Target, a ribose-phosphate pyrophosphokinase-like domain-containing protein from Actinomycetes: MITLQINGVPVRLNWTTFPDTARGASISGALPTNPVDATIFARPDFKKGVNEMLFDIGMVVNILRNINNRIYIKLLMPYIPYARQDRNMVGHDAFTLKVFAAMLNSYNLDSVVVVDPHSDVSTGLINNVKIITQADVIGTNPIAEVL
Starting design, a 94-residue minibinder: HHNDNEVLKRFPFEADDLKVVVELYKKYLYAEITYKDKNGKEKTISDTFSRKDKKAAAKAFQFIVKFGKKNEDRDEDFKQDIKLALMGVYEMFQ

Modelled complex:
């Protein structure tokens, strides 16, 4: 599931799945005036999986960079996929977190905000990452007054 | 929510079964949650938090946290949408 805001305003995404299971994405409706900021909210569809989410983020980034090639893009994800695969495995096993991080980094996101319950390896692999703790998300830490 | 004051800052969040809005006014914060319950019925809850209270932002955030706790028995998609909304509101207050 992916939702999009441009200049803090919700923007409707349309998704197409073709007969070969390939996906397409588009924006429907009017854009805010002078698009300079975008926020992508992304979680996996727990019926489809994490890899589809990763590719869908790439399609949204493509649309955004075609609108404004210098648009600031922030990604919010509630968790980091493959976090349990955060080390070199024995034998000929894949380092799947490194593969995921390399693909995400290819999108050149300006900020990646995640909740990390279990691993700090991701901060070394994902560019421009900010970790929100579970204590922050469940509201046990103080929140400063806004404005 | 009917007020003559200008909205100074707004965080809107939309998913299929969940909408969360937090609005900053001169004198208060407004928080609203619109959601589909387990039976598919749409419901709306809301509250206001006076900015004379130094904890107004924390209380608005806790309003959404408490909603999340009441919905811990929902499916993972819905619970992760609540977490996304909380992350967005957290970022609004930074």
């Amino acid at each position: 599931m992916i939702t999009l805001q441009i200049n803090g305003v919700p923007v409707r995404l349309n998704w197409t799945t073709f007969p070969d299971t390939a996906r397409g994405a588009s924006i429907s409706g009017a854009l805010p005036t002078n698009p300079v900021d975008a926020t992508i909210f992304a979680r996996p569809d727990f019926k489809k999986g994490v890899n589809e989410m990763l590719f869908d983020i790439g399609m949204v980034v493509n649309i955004l960079r075609n609108i404004n090639n210098r648009i600031y893009i922030k990604l919010l994800m509630p968790y980091i996929p493959y976090a349990r695969q955060d080390r070199n495995m024995v034998g000929h096993d894949a380092f799947t977190l490194k593969v995921f991080a390399a693909m995400l980094n290819s999108y050149n996101l300006d900020s990646v905000v995640v909740v990390d319950p279990h691993s700090d390896v991701s901060t070394g692999l994902i560019n421009n990452v900010k970790i929100i703790t579970q204590a922050d998300v469940i509201g046990t830490n103080p929140i400063a007054e806004v404005l | 929510h009917h007020n003559d004051n200008e909205v100074l800052k707004r965080f809107p969040f939309e998913a299929d079964d969940l909408k969360v809005v937090v609005e900053l006014y001169k004198k208060y914060l407004y928080a609203e949650i619109t959601y589909k319950d387990k039976n598919g019925k749409e419901k709306t809850i809301s509250d206001t938090f006076s900015r004379k209270d130094k904890k107004a932002a924390a209380k608005a955030f806790q309003f959404i946290v408490k909603f999340g706790k009441k919905n811990e028995d929902r499916d993972e998609d819905f619970k992760q949408d609540i977490k996304l909304a909380l992350m967005g509101v957290y970022e609004m207050f930074q």

The structures and the binding effects described here, plausible as they may be, are all computed predictions, not measurements.

### Trial 1: R51N and Y90W

The modeled complex suggests that R51N and Y90W together, versus the starting design, greatly loosen binding to the target. In the start, the binder's R51, in a loop, formed a salt bridge with the target's E145, while Y90, on the binder's second helix, packed against I132 and D136 of the target. With both replacements the model no longer placed the binder reliably, so the new contacts cannot be read. Asparagine has no charge to pair with E145, which may have contributed, but the trial does not separate the two changes. The starting design remained the best design so far.

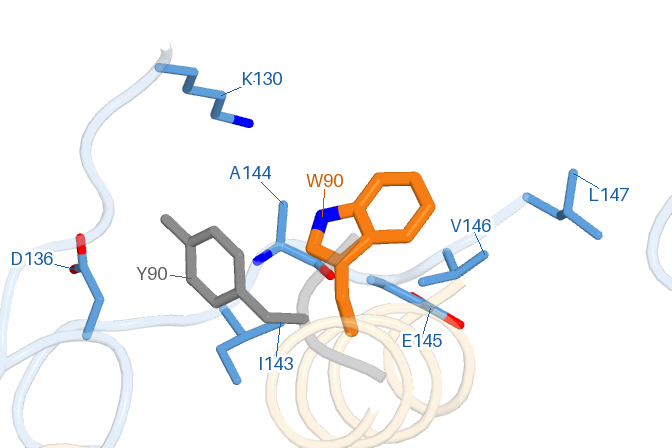
Close-up of Y90W, with the old side chain in gray, the new one in orange and target residues, including I132's neighbors D136 and I143, in blue. These views use one predicted model apiece and draw its polar contacts as dashes; some don't hold up in repeat predictions, and the text doesn't count them.

### Trial 2: K83T and E91M

The likely effect of K83T and E91M is that binding gets stronger. Both positions lie on the binder's helix 2. K83 had packed on the target's P78, and T83 still did. E91 had formed salt bridges with the target's K74 and K130 and packed on V113; M91 had no steady contact in their place. Elsewhere, the binder's Q80 gained packing on Y79 of the target, while M87 lost its packing on P78. On paper this is a poor exchange, and the contacts do not explain the predicted gain, nor can it be assigned to either replacement. Both were carried forward.

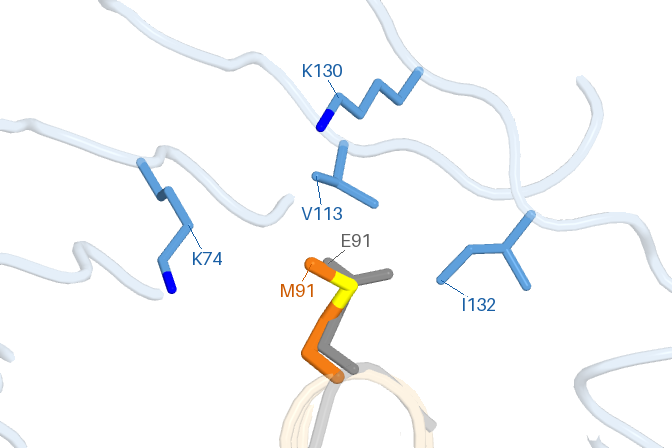
Close-up of E91M, with the target's K74, V113, K130 and I132.

### Trial 3: L84F

Owing to L84F, the complex is predicted to weaken severely. L84 sits on helix 2 of the binder, and in the best design so far it packed on five target residues: F41, R43, L76, M77 and P78. With phenylalanine there, the model gave no dependable placement of the binder, so no new contacts can be compared. Because this was the only replacement, the loss belongs to it. Both side chains are nonpolar, so a plausible reason is size: the aromatic ring may be too bulky for a site that leucine fills. L84 was kept.

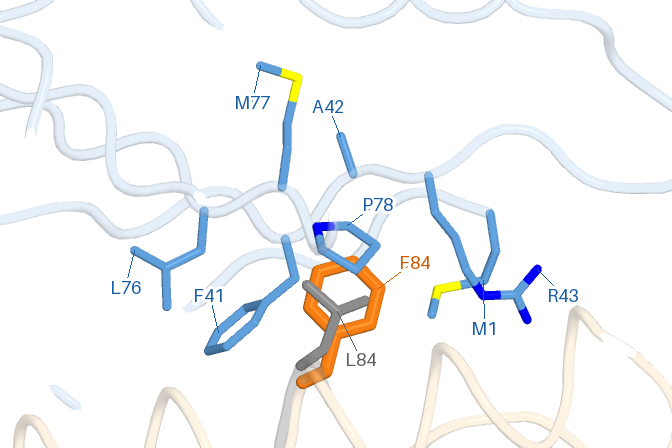
Close-up of L84F, with the target's F41, R43, L76, M77 and P78 among the residues drawn.

### Trial 4: F11Y and L84E

In terms of binding the target, F11Y and L84E presumably make the binder far inferior to the best design so far. F11, on the binder's first strand, had packed on the target's F41, and L84 on the same F41 along with R43, L76, M77 and P78. Again the binder could not be placed with confidence. Glutamate brings a negative charge to a largely nonpolar patch, a likely cause of trouble even with R43 nearby, but F11Y came with it and its share is unknown. Neither replacement was kept.

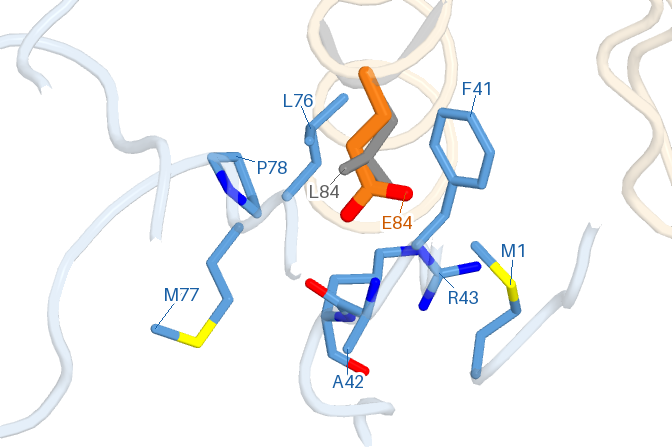
Close-up of L84E, with the target's F41, R43, L76, M77 and P78 among the residues drawn.

### Trial 5: P12V, F61L and K69E

P12V, F61L and K69E, taken together, appear beneficial to binding in the model. On strand 1, the backbone of V12 kept the hydrogen bond to the target's Q5 that P12 had made, though packing on P10 was lost. On helix 1, F61 had packed on D136, V137, G139 and I143 of the target; the smaller L61 made only marginal contact with V137. Q62 also lost a hydrogen bond to the backbone of G139. K69, on the same helix, had no steady target contact before or after. The visible contacts shrank, so they do not account for the predicted improvement, and no single replacement can be credited. All three joined the best design so far.

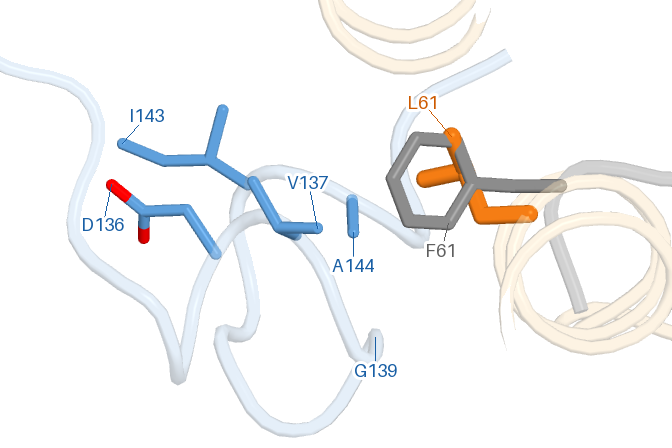
Close-up of F61L, with the target's D136, V137, G139, I143 and A144.

### Trial 6: F11M, E14D and Y90S

The modeled complex suggests that F11M, E14D and Y90S, versus the best design so far, greatly loosen binding to the target. M11 lost the packing of F11 on the target's F41 and only grazed Q5. D14, on strand 1, stayed at the edge of T3, as E14 had. On helix 2, Y90 had packed on I132 and D136; S90 instead made a side-chain hydrogen bond to the backbone of D136. Some contacts appeared elsewhere, including M91 on L76. The loss of two aromatic side chains may well outweigh them, though the trial cannot say which loss mattered more. The design was not changed.

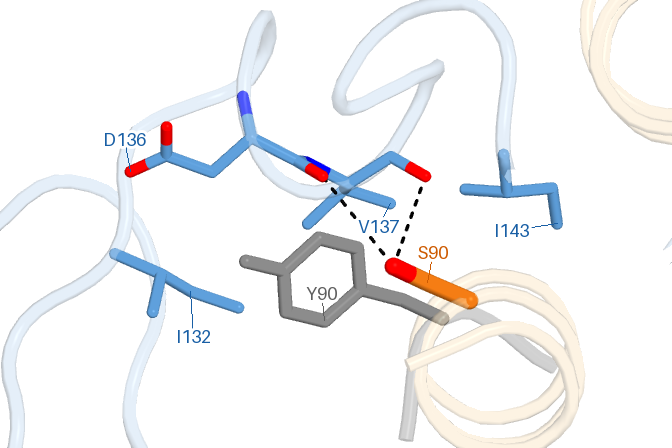
Close-up of Y90S, with the target's I132, D136, V137 and I143.

### Trial 7: D81F, M87R and M91K

The likely effect of D81F, M87R and M91K is that binding gets much weaker. All three positions are on helix 2 of the binder. D81 had paired its negative charge with the target's R43. M87 had packed on L76, M77, V113, V114, V115 and I132, and M91 had lightly touched K74 and I132. No reliable pose came out of the model. The set removes a charge partner for R43 and brings positive charge to a nonpolar patch and to the vicinity of K74, all plausible faults, but their shares cannot be separated. None was kept.

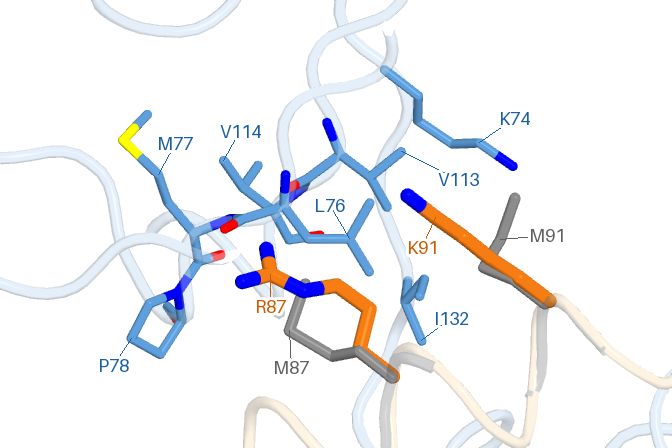
Close-up of M87R and M91K, with target residues including K74, L76, V113 and I132.

### Trial 8: L61K and M87S

Owing to L61K and M87S, the complex is predicted to weaken severely. On helix 1, K61 did more than L61 had: it packed on the target's V137 and its side chain hydrogen-bonded to that residue's backbone. On helix 2, S87 kept packing only on L76 and V115, giving up M77, V113, V114 and I132. Serine is small and polar, so the likeliest reading is that it left this nonpolar patch poorly covered, although L61K may also have played a part. L61 and M87 stayed.

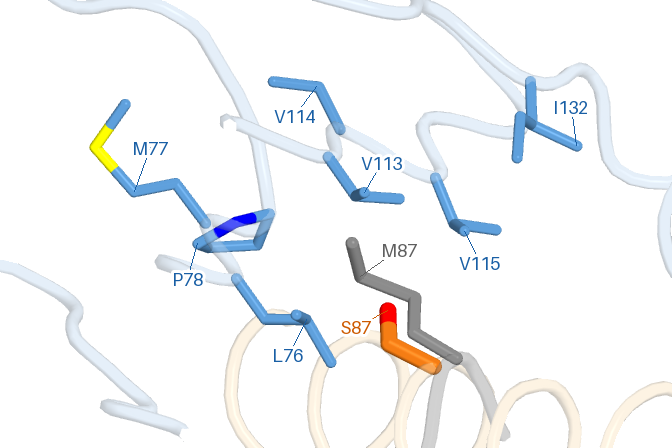
Close-up of M87S, with target residues including L76, M77, V113, V114, V115 and I132.

### Trial 9: F11Y, V12Y and Y90M

In terms of binding the target, F11Y, V12Y and Y90M presumably make the binder far inferior to the best design so far. Yet the local contacts held up. Y11 still packed on the target's F41, Y12 kept its backbone hydrogen bond to Q5 and added packing on P10, and M90 packed on I132, D136 and also V137. The one recorded loss was the packing of the binder's M87 on I132. That seems too little to explain so large a predicted drop, and the cause remains open. All three replacements were dropped.

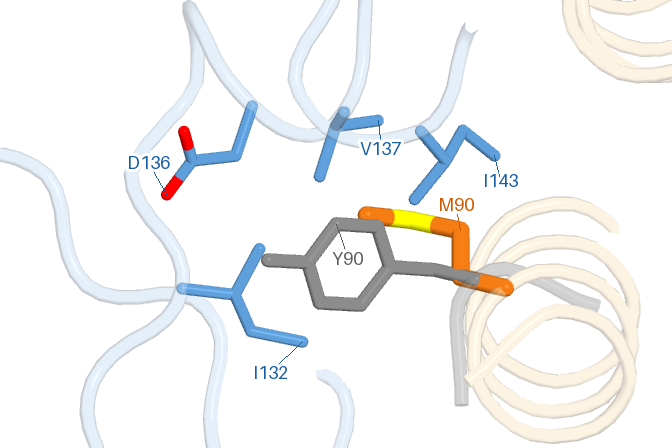
Close-up of Y90M, with the target's I132, D136, V137 and I143.

### Trial 10: F11E, K54P and L86D

F11E, K54P and L86D, as a set, appear strongly detrimental to binding in the model. F11 had packed on the target's F41, whereas K54, in a loop, and L86, on helix 2, had no steady target contact. The binder could not be placed dependably afterward. A charged glutamate is a poor substitute for an aromatic ring against F41, which may be part of the answer. The other two could act only indirectly, perhaps through the binder's own fold, and the trial does not test that. The best design so far stood.

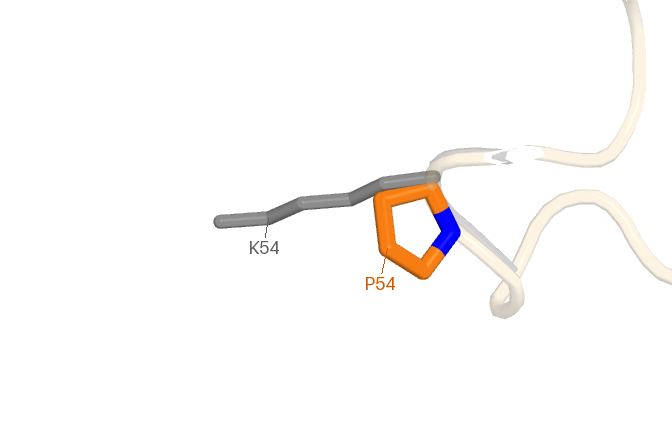
Close-up of K54P, with no target residue near enough to be drawn.

### Trial 11: E14N and G88I

The modeled complex suggests that E14N and G88I, versus the best design so far, greatly loosen binding to the target. N14 touched T3 as slightly as E14 had. On helix 2, G88 had only brushed the target's F41 and L76, while I88 packed on F41. At the same time F11 lost its own packing on F41. It may be that the bulkier isoleucine took up room that F11 needed, though E14N was present too. M91 gained packing on V113, without rescuing the prediction. G88 and E14 were retained.

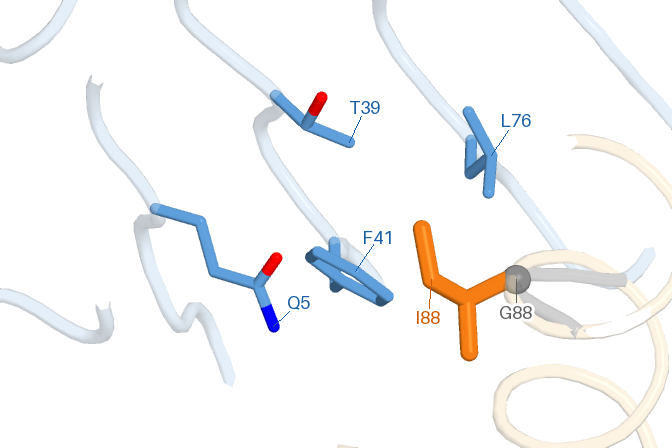
Close-up of G88I, with the target's Q5, T39, F41 and L76.

### Trial 12: Q62M, D77Y and M91R

The likely effect of Q62M, D77Y and M91R is that binding gets much weaker. M62, on helix 1, grazed the target's I138 just as Q62 had. On helix 2, D77 had held R43 by a salt bridge, packing and a backbone hydrogen bond. Y77 kept the last two and packed more widely, on P44, D45 and F46, but lost the salt bridge. R91 packed on K74 and L76 and came close to K130, which is also positive. Lost charge pairing at 77 and repulsion at 91 are both reasonable suspects, not separated here. Nothing was carried forward.

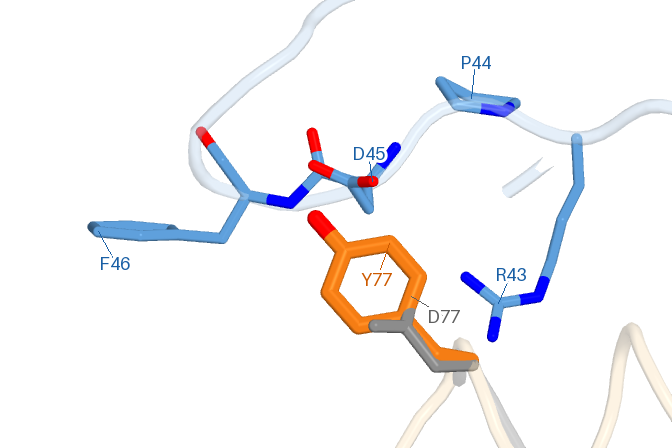
Close-up of D77Y, with the target's R43, P44, D45 and F46.

### Trial 13: L84I

Owing to L84I, the complex is predicted to weaken severely. I84 still packed on the target's F41, R43 and P78 but lost L76 and M77. The backbone hydrogen bond from D77 to R43 also disappeared, while M91 gained packing on K130. As the sole replacement, L84I carries the whole loss. Isoleucine is as nonpolar as leucine but differently branched, so shape, not polarity, is the probable issue. Leucine stayed at 84.

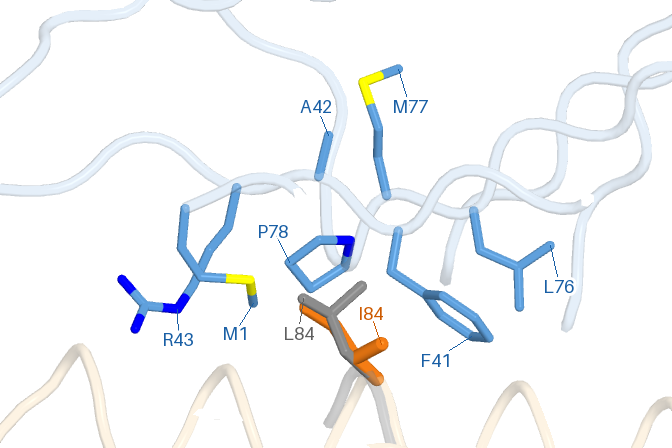
Close-up of L84I, with the target's F41, R43, L76, M77 and P78 among the residues drawn.

### Trial 14: E14R, K54G and F93W

In terms of binding the target, E14R, K54G and F93W presumably make the binder inferior to the best design so far. R14 remained at the fringe of T3. G54 came within light reach of P142 and E145. Near the end of helix 2, F93 had only skimmed the target's V146, whereas W93 packed on A144. Contacts were, if anything, gained, so they do not explain the predicted loss. The three replacements were set aside.

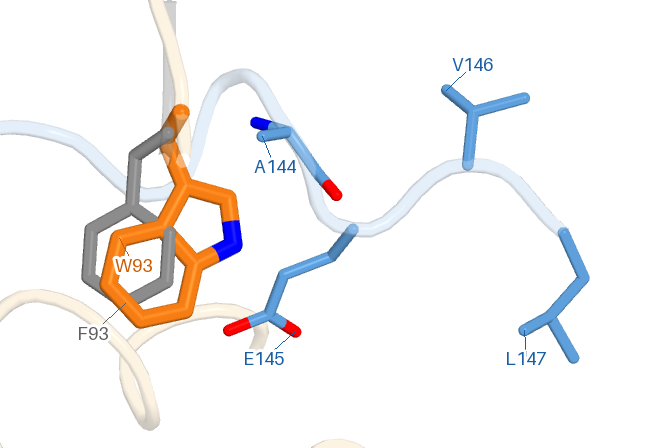
Close-up of F93W, with the target's A144, E145, V146 and L147.

### Trial 15: D77E

D77E appears beneficial to binding in the model. E77 kept what D77 had with the target's R43: the salt bridge, the packing and the backbone hydrogen bond. It also packed on F46, and its side chain hydrogen-bonded to that residue's backbone, despite sitting near the like-charged D45. The neighboring E76 and Q80 gained packing on F46 as well. Glutamate has the same charge as aspartate on a longer side chain, and that extra reach probably helped. This lone replacement was carried forward.

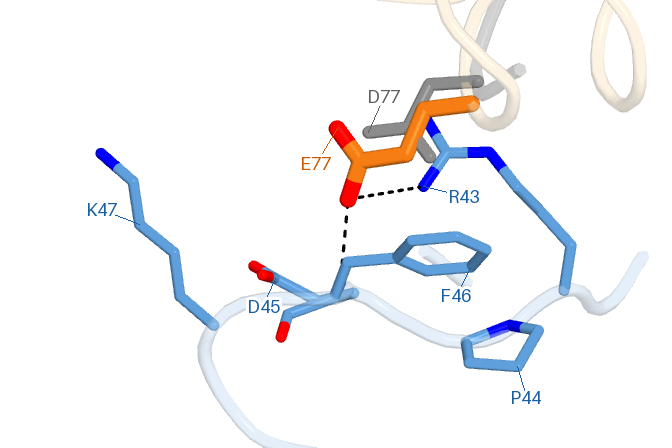
Close-up of D77E, with the target's R43, P44, D45, F46 and K47.

### Trial 16: D81T

The modeled complex suggests that D81T, versus the best design so far, greatly loosens binding to the target. D81 had packed on R43 and formed a salt bridge with it; T81 offered only a hydrogen bond. The whole pose shifted, and V12 lost its backbone bond to Q5, as E77 did its hydrogen bonds to R43 and F46. Losing the negative charge opposite R43 is the likely root, since nothing else was changed. D81 was kept.

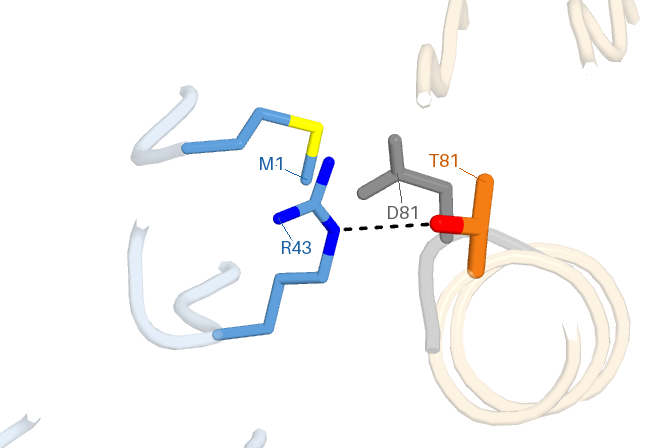
Close-up of D81T, with the target's M1 and R43.

### Trial 17: E77I

The likely effect of E77I is that binding gets much weaker. I77 still packed on the target's R43 and F46, and on D45, but the salt bridge and both hydrogen bonds were gone, and E76 and Q80 lost their packing on F46. Isoleucine can offer neither charge nor hydrogen bonds from its side chain, which fits the predicted loss. E77 remained.

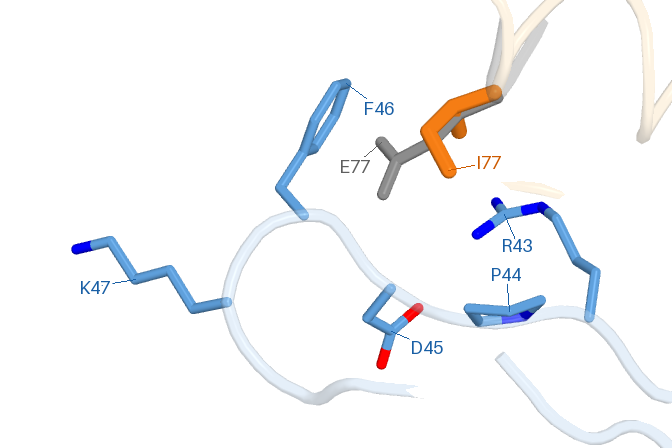
Close-up of E77I, with the target's R43, P44, D45, F46 and K47.

### Trial 18: A15D and K54N

Owing to A15D and K54N, the complex is predicted to weaken. D15, on strand 1, packed on the target's M1 and formed a salt bridge with R43, where A15 had merely brushed M1. N54 lightly touched E145. These added contacts do not explain the loss, and the two replacements were not tested apart. Neither was kept.

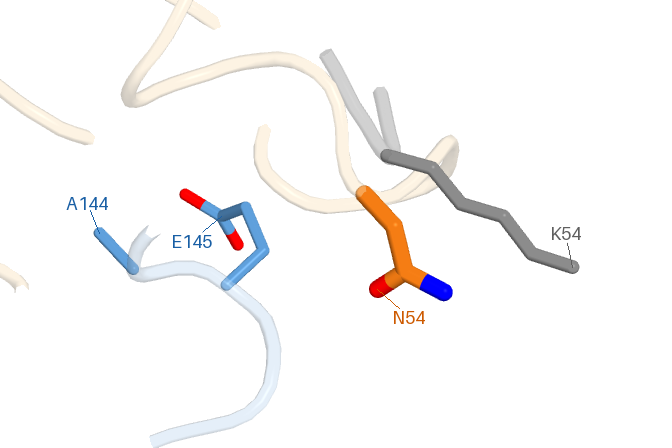
Close-up of K54N, with the target's A144 and E145.

### The final design

The overall best was the design reached with D77E. It carries K83T, E91M, P12V, F61L, K69E and D77E, and is predicted to bind far better than the start.

Final design: HHNDNEVLKRFVFEADDLKVVVELYKKYLYAEITYKDKNGKEKTISDTFSRKDKKAAAKALQFIVKFGEKNEDRDEEFKQDITLALMGVYMMFQ

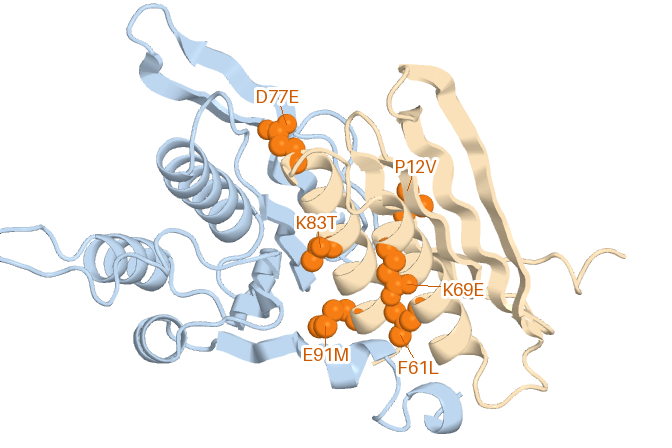
The whole final complex, with the target in pale blue, the binder in pale orange and the side chains that differ from the start as orange spheres.

### What this target wants from a binder

The predictions favor a binder whose helix 2 carries most of the interface. Position 84 needs leucine against the target's F41, R43, L76, M77 and P78: phenylalanine and isoleucine each failed alone, and glutamate failed in company. Opposite R43, positions 77 and 81 call for negative charge. Glutamate at 77 was favored over aspartate, and isoleucine at 77 and threonine at 81 each did badly alone.

Other lessons are less certain, because the replacements came in groups. Methionine at 87 suits the patch formed by L76, M77, the valines 113 to 115 and I132; sets with arginine or serine there fared much worse. Phenylalanine at 11, against F41, and tyrosine at 90, against I132 and D136, were never bettered. At 91, methionine arrived with a predicted gain, while lysine and arginine, near K74 and K130, came with losses.

What to avoid, then, is charge or small polar groups on the nonpolar patch, loss of negative charge facing R43, and changes of shape at 84. Added contacts alone are no guarantee: several sets gained them and were still predicted to bind less well.